Side-chain changes in a nanobody against a Roadblock/LAMTOR2 protein

Our target was a Roadblock/LAMTOR2 domain-containing protein from Roseobacter, or possibly one domain of it: MSVKDRLDGFRTRFAGCKAVAFADLSTGMVLSSSTREKTTQEHLDALCQKATVSLNGDDATRVAAAFSTSRCMPQTAVLFDRTQQYCFVRSAHDNKEALCILCDSDAPVTDIMAAAVQVLDAIGMEV

The starting nanobody, numbered sequentially along its chain, was: QVQLQESGGGLVQAGGSLRLSCAASGNISSIDVLGWYRQAPGKEREFVAAIDINGYSKYADSVKGRFTISRDNAKNTVYLQMNSLKPEDTAVYYCASLLSGYWGQGTQVTVSS

Folding the sequences together gives this model.
């Protein structure tokens, strides 16, 4: 099963999922994606950039350093605005990779994030 | 199996240009993201540029405006045009398939001052 097939399955499992992207945060490249409606590269890039800021940004680094003698970067992040939710999940298999998910405001974020971990594990086990 | 073969490296004076090629063979997915990394002696490998099947590209800040990545999907070949080369561009340049995780053996680029 390809990465694209896994992303398609993930997106269609959750009616509120507008987009899911598998991205390399170190390069800013979206490696594979699945979207409900036609989506511009600009929108996918913006989604990837939000993931990078949330998981790897200066604020994440400062918080990790302030609370621990060991550096511990966030594995997940959720952002909300009036109309949408953003879910970002770092791969346990390669910490530069992440799923970046755009959802409707009423989507079941807890279930989505649990499923995202499973998808990332499946992608990582295929090596 | 996927093989990535780099070519086009060499010695060039500062301010000069080189064009690297990477030919991909085997069962590489046409939707894969292809790119270039480089590693100077005693340093960690660093990202240079990458390009997807649609021609969308990203560059490291250190090479923006000087390097151009392009791709010929029919030949499964990616190119790196390197202009205005500087001594700090001296490194082994590696081709990579970012989604599939394959690497080439590398090609040496040396920029003399």
């Amino acid at each position: 099963m390809s990465v694209k097939d896994r992303l398609d399955g993930f997106r269609t499992r959750f009616a509120g999922c507008k987009a899911v992207a598998f991205a390399d945060l170190s390069t800013g490249m979206v490696l594979s994606s699945s979207t409900r409606e036609k989506t511009t590269q600009e929108h996918l890039d913006a989604l990837c950039q939000k993931a990078t800021v949330s998981l790897n940004g200066d604020d994440a680094t400062r918080v990790a350093a302030a609370f621990s003698t060991s550096r511990c970067m966030p594995q997940t992040a959720v952002l909300f605005d009036r109309t949408q939710q953003y879910c970002f999940v770092r791969s346990a298999h390669d910490n530069k990779e992440a799923l970046c998910i755009l959802c409707d405001s009423d989507a079941p974020v807890t279930d989505i994030m649990a499923a995202a971990v499973q998808v990332l594990d499946a992608i990582g086990m295929e090596v | 199996q996927v093989q990535l073969q780099e070519s086009g490296g060499g010695l060039v004076q500062a301010g000069g240009s080189l064009r690297l090629s990477c030919a991909a063979s085997g069962n590489i997915s046409s939707i894969d993201v292809l790119g270039w990394y480089r590693q100077a002696p005693g340093k960690e490998r660093e990202f240079v540029a990458a390009i997807d099947i649609n021609g969308y590209s990203k560059y490291a800040d250190s090479v923006k405006g000087r390097f151009t990545i392009s791709r010929d999907n029919a030949k499964n070949t990616v190119y790196l045009q390197m202009n205005s080369l500087k001594p700090e561009d001296t490194a082994v340049y590696y081709c990579a398939s970012l989604l599939s995780g394959y690497w080439g053996q590398g090609t040496q680029v040396t920029v003399s001052s």

Every structure and binding outcome here came from computation, not measurement.

We began with I51→F in the binder's CDR2, where the isoleucine only grazed the target's M29. The I51→F variant was predicted to bind far less strongly than the starting sequence, our initial working design. No reliable pose emerged. So light a contact hardly explained the loss, but the ring may have crowded the nanobody's own structure.

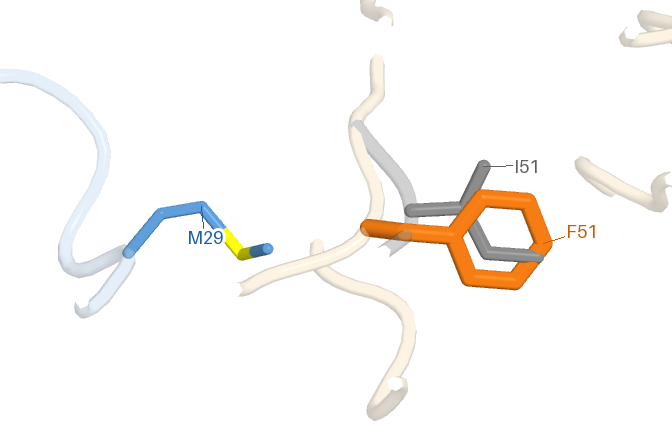
I51→F near target M29, overlaid on the earlier pose, with the old side chain gray, the new one orange and target residues blue. Throughout, dashed lines are the polar contacts of just the one model drawn; only those that persist from model to model count as bonds in the text.

Next came K58→T, also in CDR2. The lysine lay against G28 and M29 on a target strand. With threonine on the binder, predicted binding fell steeply against the working design, and the complex could not be placed with confidence. A short, branched side chain may have lacked the reach to lie along that strand.

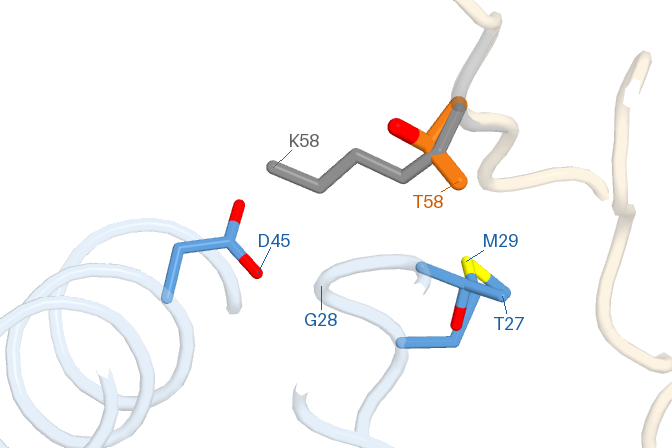
K58→T overlaid on the earlier pose, with target T27, G28, M29 and D45.

Then we had Y56→G + L99→R. The CDR2 tyrosine rested on the target's helical Q41 and D45 and hydrogen-bonded to D45, while the CDR3 leucine met the target's V3, F22 and L31. Under this variant, the predicted interaction was heavily disfavoured, with no trustworthy pose. Removing a ring or putting a charge into a hydrophobic patch could each have been responsible.

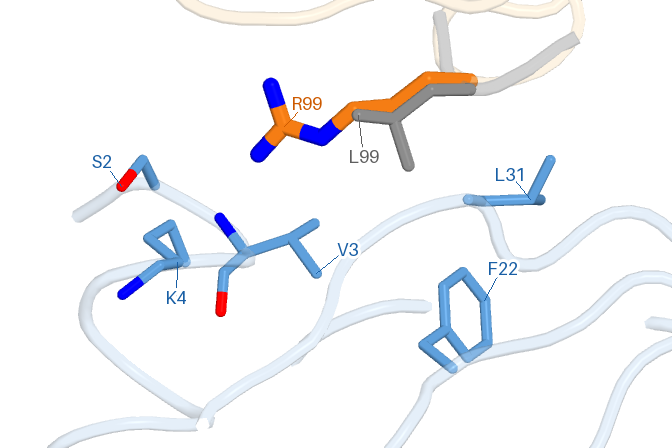
L99→R overlaid on the earlier pose, with target S2, V3, K4, F22 and L31.

In CDR1, V33→T replaced a valine that sat against the target's M29 and L31. This variant was expected to bind about as strongly as the working design, which we retained. Threonine still met L31 but no longer packed against M29. It has nearly the shape of valine, which may be why its hydroxyl was tolerated.

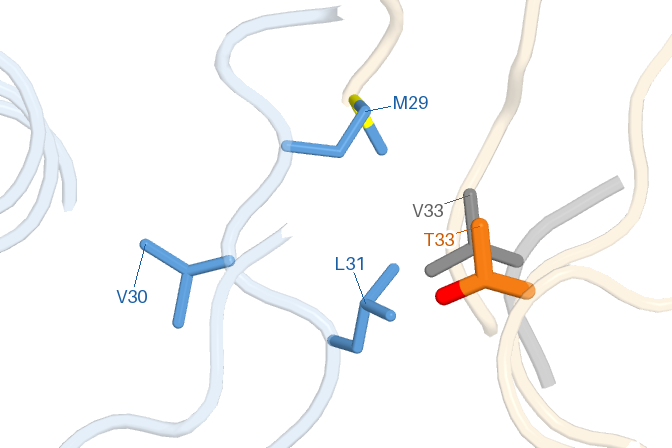
V33→T with target M29, V30 and L31.

Y56→N changed, on its own, the tyrosine that leaned on the target's Q41 and D45. Predicted binding was sharply down relative to the working design, and the pose was uncertain. Asparagine can donate a hydrogen bond, but it presumably offered too little reach and surface to stand in for a ring against that helix.

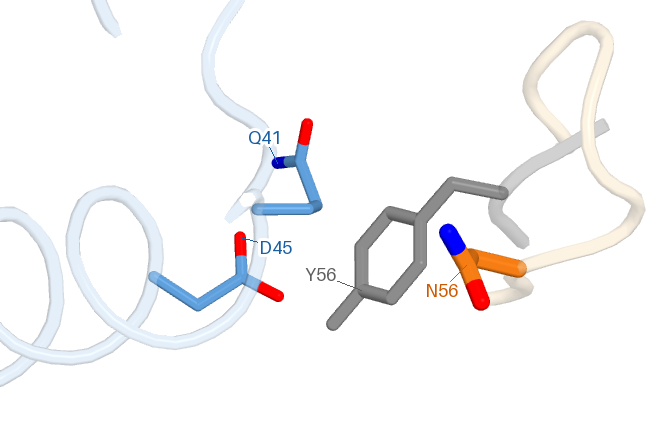
Y56→N with target Q41 and D45.

With K58→Y, we returned to the lysine beside the target's G28 and M29. The interaction was predicted to be strongly disfavoured, and no dependable pose was found. Tyrosine supplied length where threonine had not, so the site may also have required lysine's flexibility or positive charge.

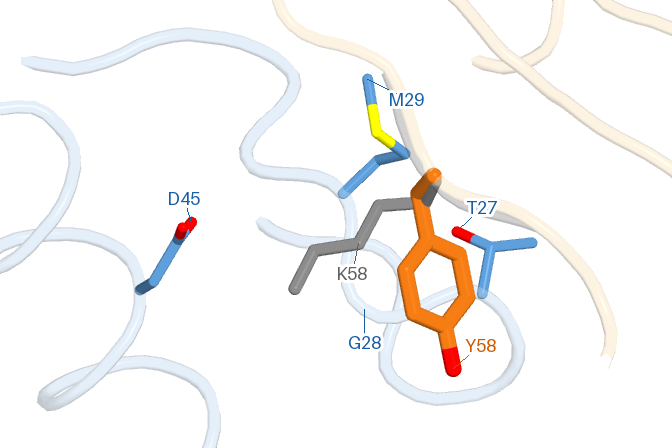
K58→Y overlaid on the earlier pose, with target T27, G28, M29 and D45.

L99→F exchanged the CDR3 leucine that touched the target's V3, F22 and L31. The variant was predicted to bind much less strongly than the working design, and its placement was unresolved. Both side chains are hydrophobic, so the likelier problem was fitting a broad, rigid ring into that patch.

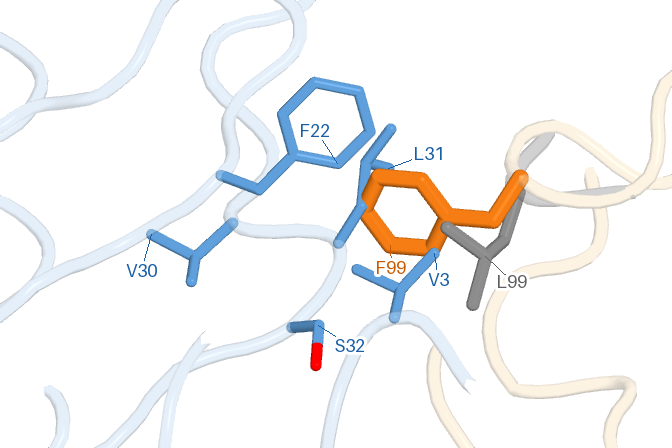
L99→F overlaid on the earlier pose, with target V3, F22, V30, L31 and S32.

Y56→L was another substitution for the tyrosine at the target's Q41 and D45. With leucine there, computed binding dropped far below that of the working design, again without a credible pose. Leucine has neither a flat ring nor a polar group, and plain hydrophobic bulk apparently did not suit these polar neighbours.

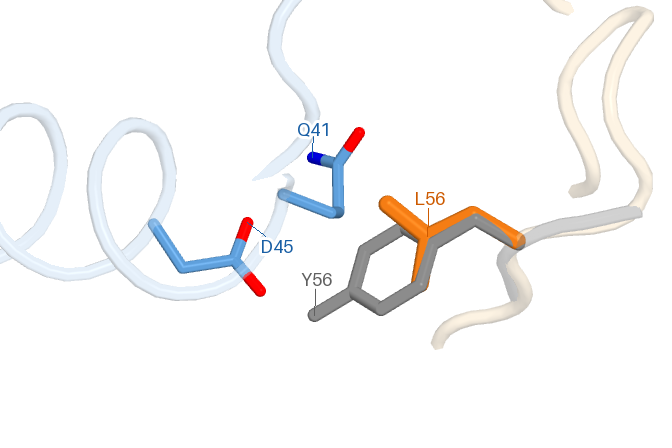
Y56→L overlaid on the earlier pose, with target Q41 and D45.

I51→G removed the side chain that just brushed the target's M29. The predicted interaction was disfavoured, though less severely than with phenylalanine, and the pose remained in doubt. Since both enlarging and removing the side chain hurt, I51 may have served mainly to support the shape of CDR2.

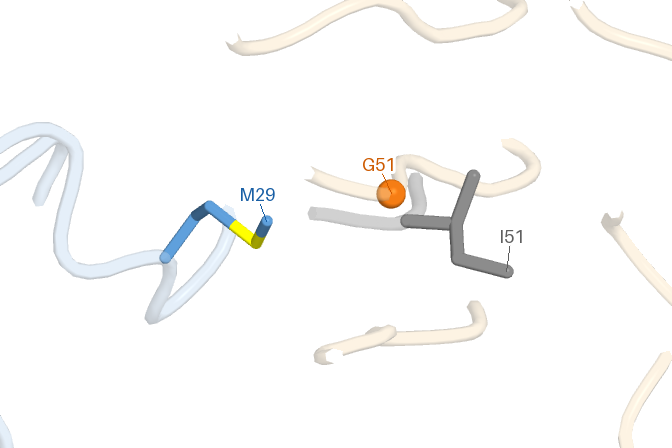
I51→G with target M29.

One position along, D52→H replaced an aspartate that made only glancing contact with the target's M29 and Q41. The D52→H variant was predicted to bind more strongly, and it became the working design. Histidine formed a hydrogen bond to the backbone of the target's L31. Its longer reach likely gave it access to that strand, and losing a negative charge in the neighbourhood of the target's D45 may have helped too.

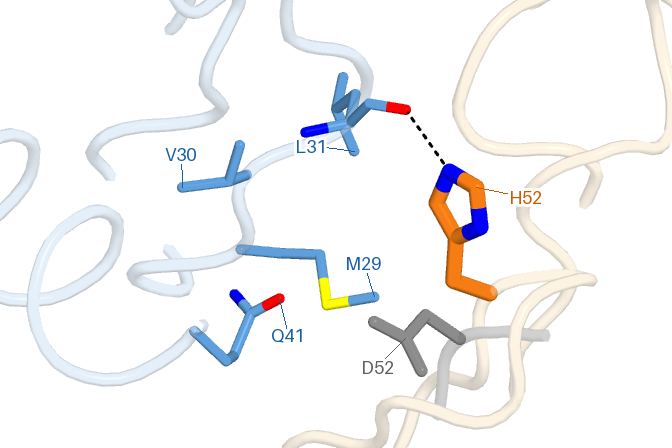
D52→H with target M29, V30, L31 and Q41.

On that background came I51→F + K58→Q, changing the isoleucine at the fringe of the target's M29 and the lysine against G28 and M29. Predicted binding was far down from the new working design, with no convincing pose. I51→F had already been damaging alone, so this told us little about glutamine itself.

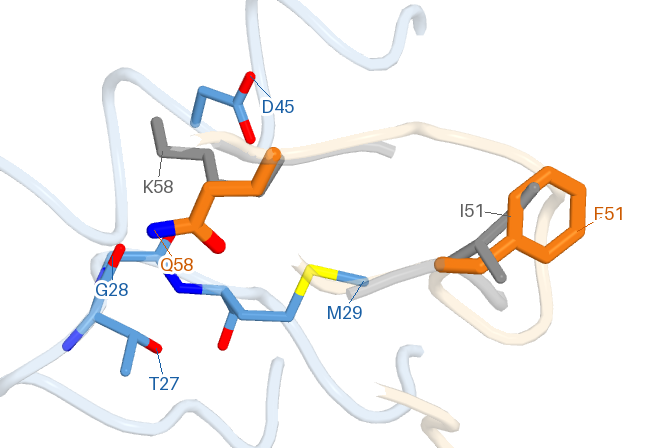
K58→Q + I51→F overlaid on the earlier pose, with target T27, G28, M29 and D45.

We then came to Y56→N + L99→F. By now the tyrosine rested only on the target's Q41, while the leucine still met V3, F22 and L31. The modelled interaction was greatly disfavoured, and the pose could not be trusted. Each substitution had been costly before, and the histidine at binder position 52 evidently could not offset the pair.

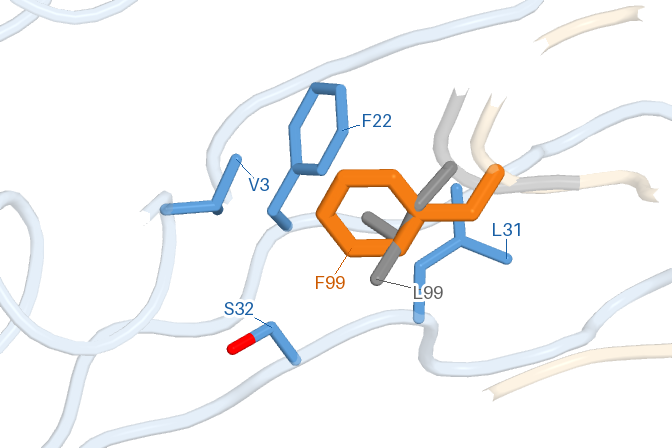
L99→F with target V3, F22, L31 and S32.

S29→D + Y56→H changed a CDR1 serine that scarcely reached the target's S2, together with the tyrosine against Q41. This variant was expected to bind more strongly, and both substitutions entered the working design. The binder's D29 packed against S2, in a target loop, and hydrogen-bonded to it, while H56 did the same with Q41. Aspartate is a good hydrogen-bond acceptor, and histidine preserved the flat, polar ring that asparagine and leucine lacked. Either or both could have produced the gain.

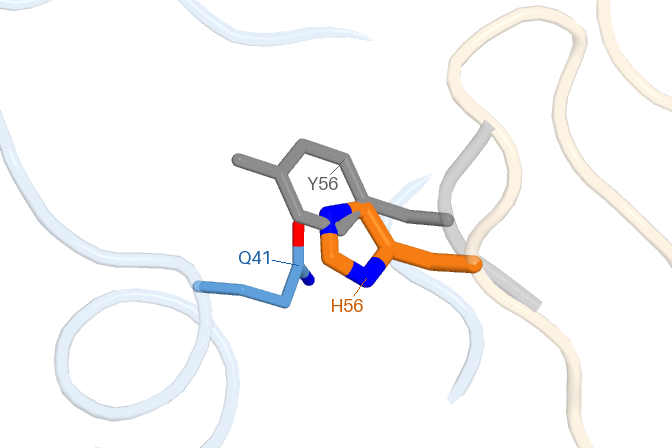
Y56→H with target Q41.

K58→H replaced a lysine that now formed a salt bridge with the target's D45, besides lying against G28 and M29. Predicted binding fell a long way below the working design, and no pose was well supported. Histidine is shorter and mostly uncharged at neutral pH, so it was unlikely to sustain that bridge.

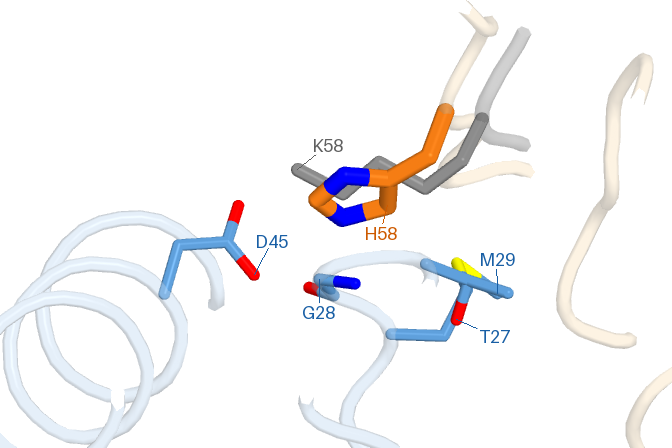
K58→H with target T27, G28, M29 and D45.

L99→I swapped the leucine at the target's V3, F22 and L31 for its isomer. Under this variant, the predicted interaction was favoured, and it became the working design. Isoleucine packed only against L31, while over in CDR1 the binder's D29 gained a hydrogen bond to the backbone of the target's V3. Thinner local contact would not explain an improvement, but the different branching may have let the nanobody settle so that this bond could form.

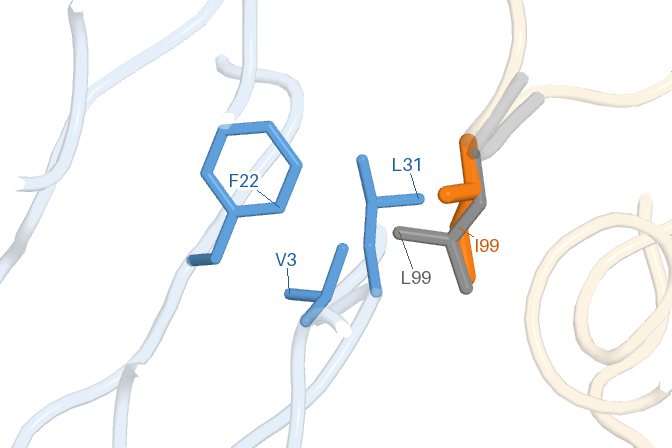
L99→I with target V3, F22 and L31.

K58→I changed the lysine that ran past the target's G28 and M29 and paired with D45. The variant was predicted to bind far less strongly than the working design, and yielded no reliable pose. Isoleucine offered hydrocarbon for packing but neither the length nor the charge, features that no replacement tried here had combined.

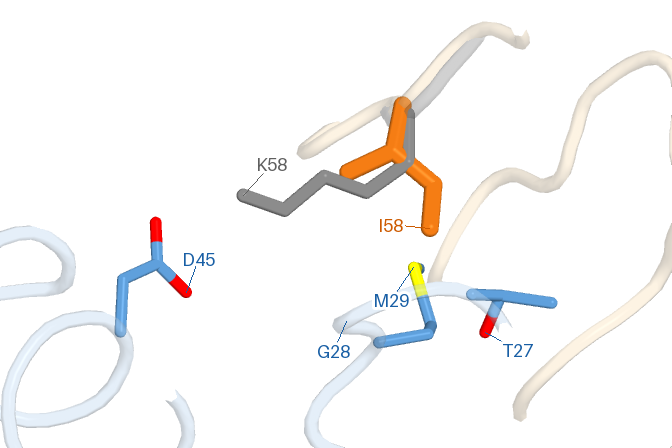
K58→I overlaid on the earlier pose, with target T27, G28, M29 and D45.

D29→E + L98→Y altered the binder's aspartate, which touched the target's S2 and bonded to the V3 backbone, and a CDR3 leucine resting on the target's L31. Predicted binding was down markedly against the working design, with the pose unsettled. The longer glutamate might have misaligned the hydrogen bond, or tyrosine might have crowded L31; this variant could not distinguish the two.

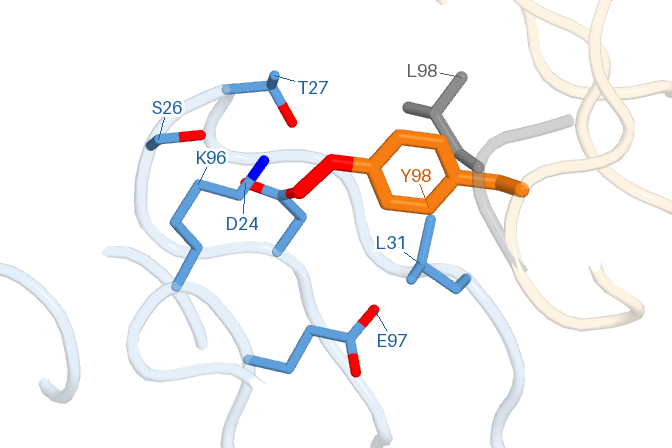
L98→Y with target D24, S26, T27, L31, K96 and E97.

The best design overall therefore carried S29→D + D52→H + Y56→H + L99→I. It had a confidently modelled interface and was predicted to bind far better than the starting nanobody. Its sequence was: QVQLQESGGGLVQAGGSLRLSCAASGNIDSIDVLGWYRQAPGKEREFVAAIHINGHSKYADSVKGRFTISRDNAKNTVYLQMNSLKPEDTAVYYCASLISGYWGQGTQVTVSS

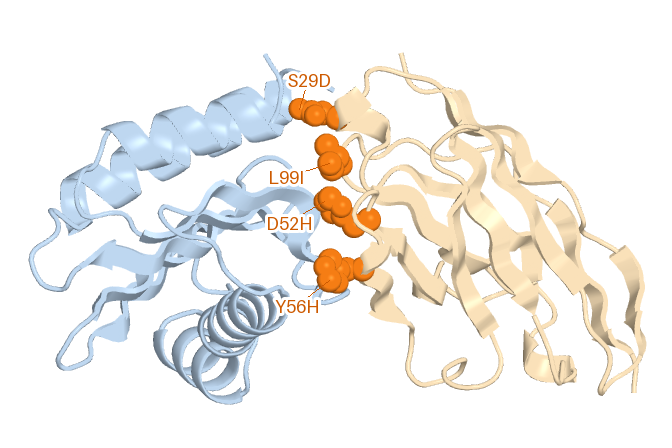
The final complex, with the target pale blue, the binder pale orange and the side chains that differ from the start as orange spheres.

So what did this target want from a binder? Around its M29 and L31, the predictions favoured compact aliphatic side chains. The binder's V33 covered both residues, with threonine tolerated in its place, and L98 and I99 converged on L31. Alongside them, the framework's F47 rested on the target's T27, though it was never varied.

Around that hydrophobic centre, the predictions favoured well-placed polar groups. The binder's H52 hydrogen-bonded to the target's L31 backbone, and D29 touched S2 and bonded to the V3 backbone, although the aspartate's benefit was never isolated. Binder position 56 appeared to need a polar aromatic ring against Q41, where histidine ended up packing without its earlier hydrogen bond. Position 58 called for lysine, long enough to lie along the target's G28 and M29 and charged to pair with D45.

The predictions argued against replacing that lysine, giving up the ring at binder position 56, putting phenylalanine at 99, or enlarging or removing I51. Arginine at 99, glutamate at 29 and tyrosine at 98 also deserved caution, though each appeared only alongside another substitution.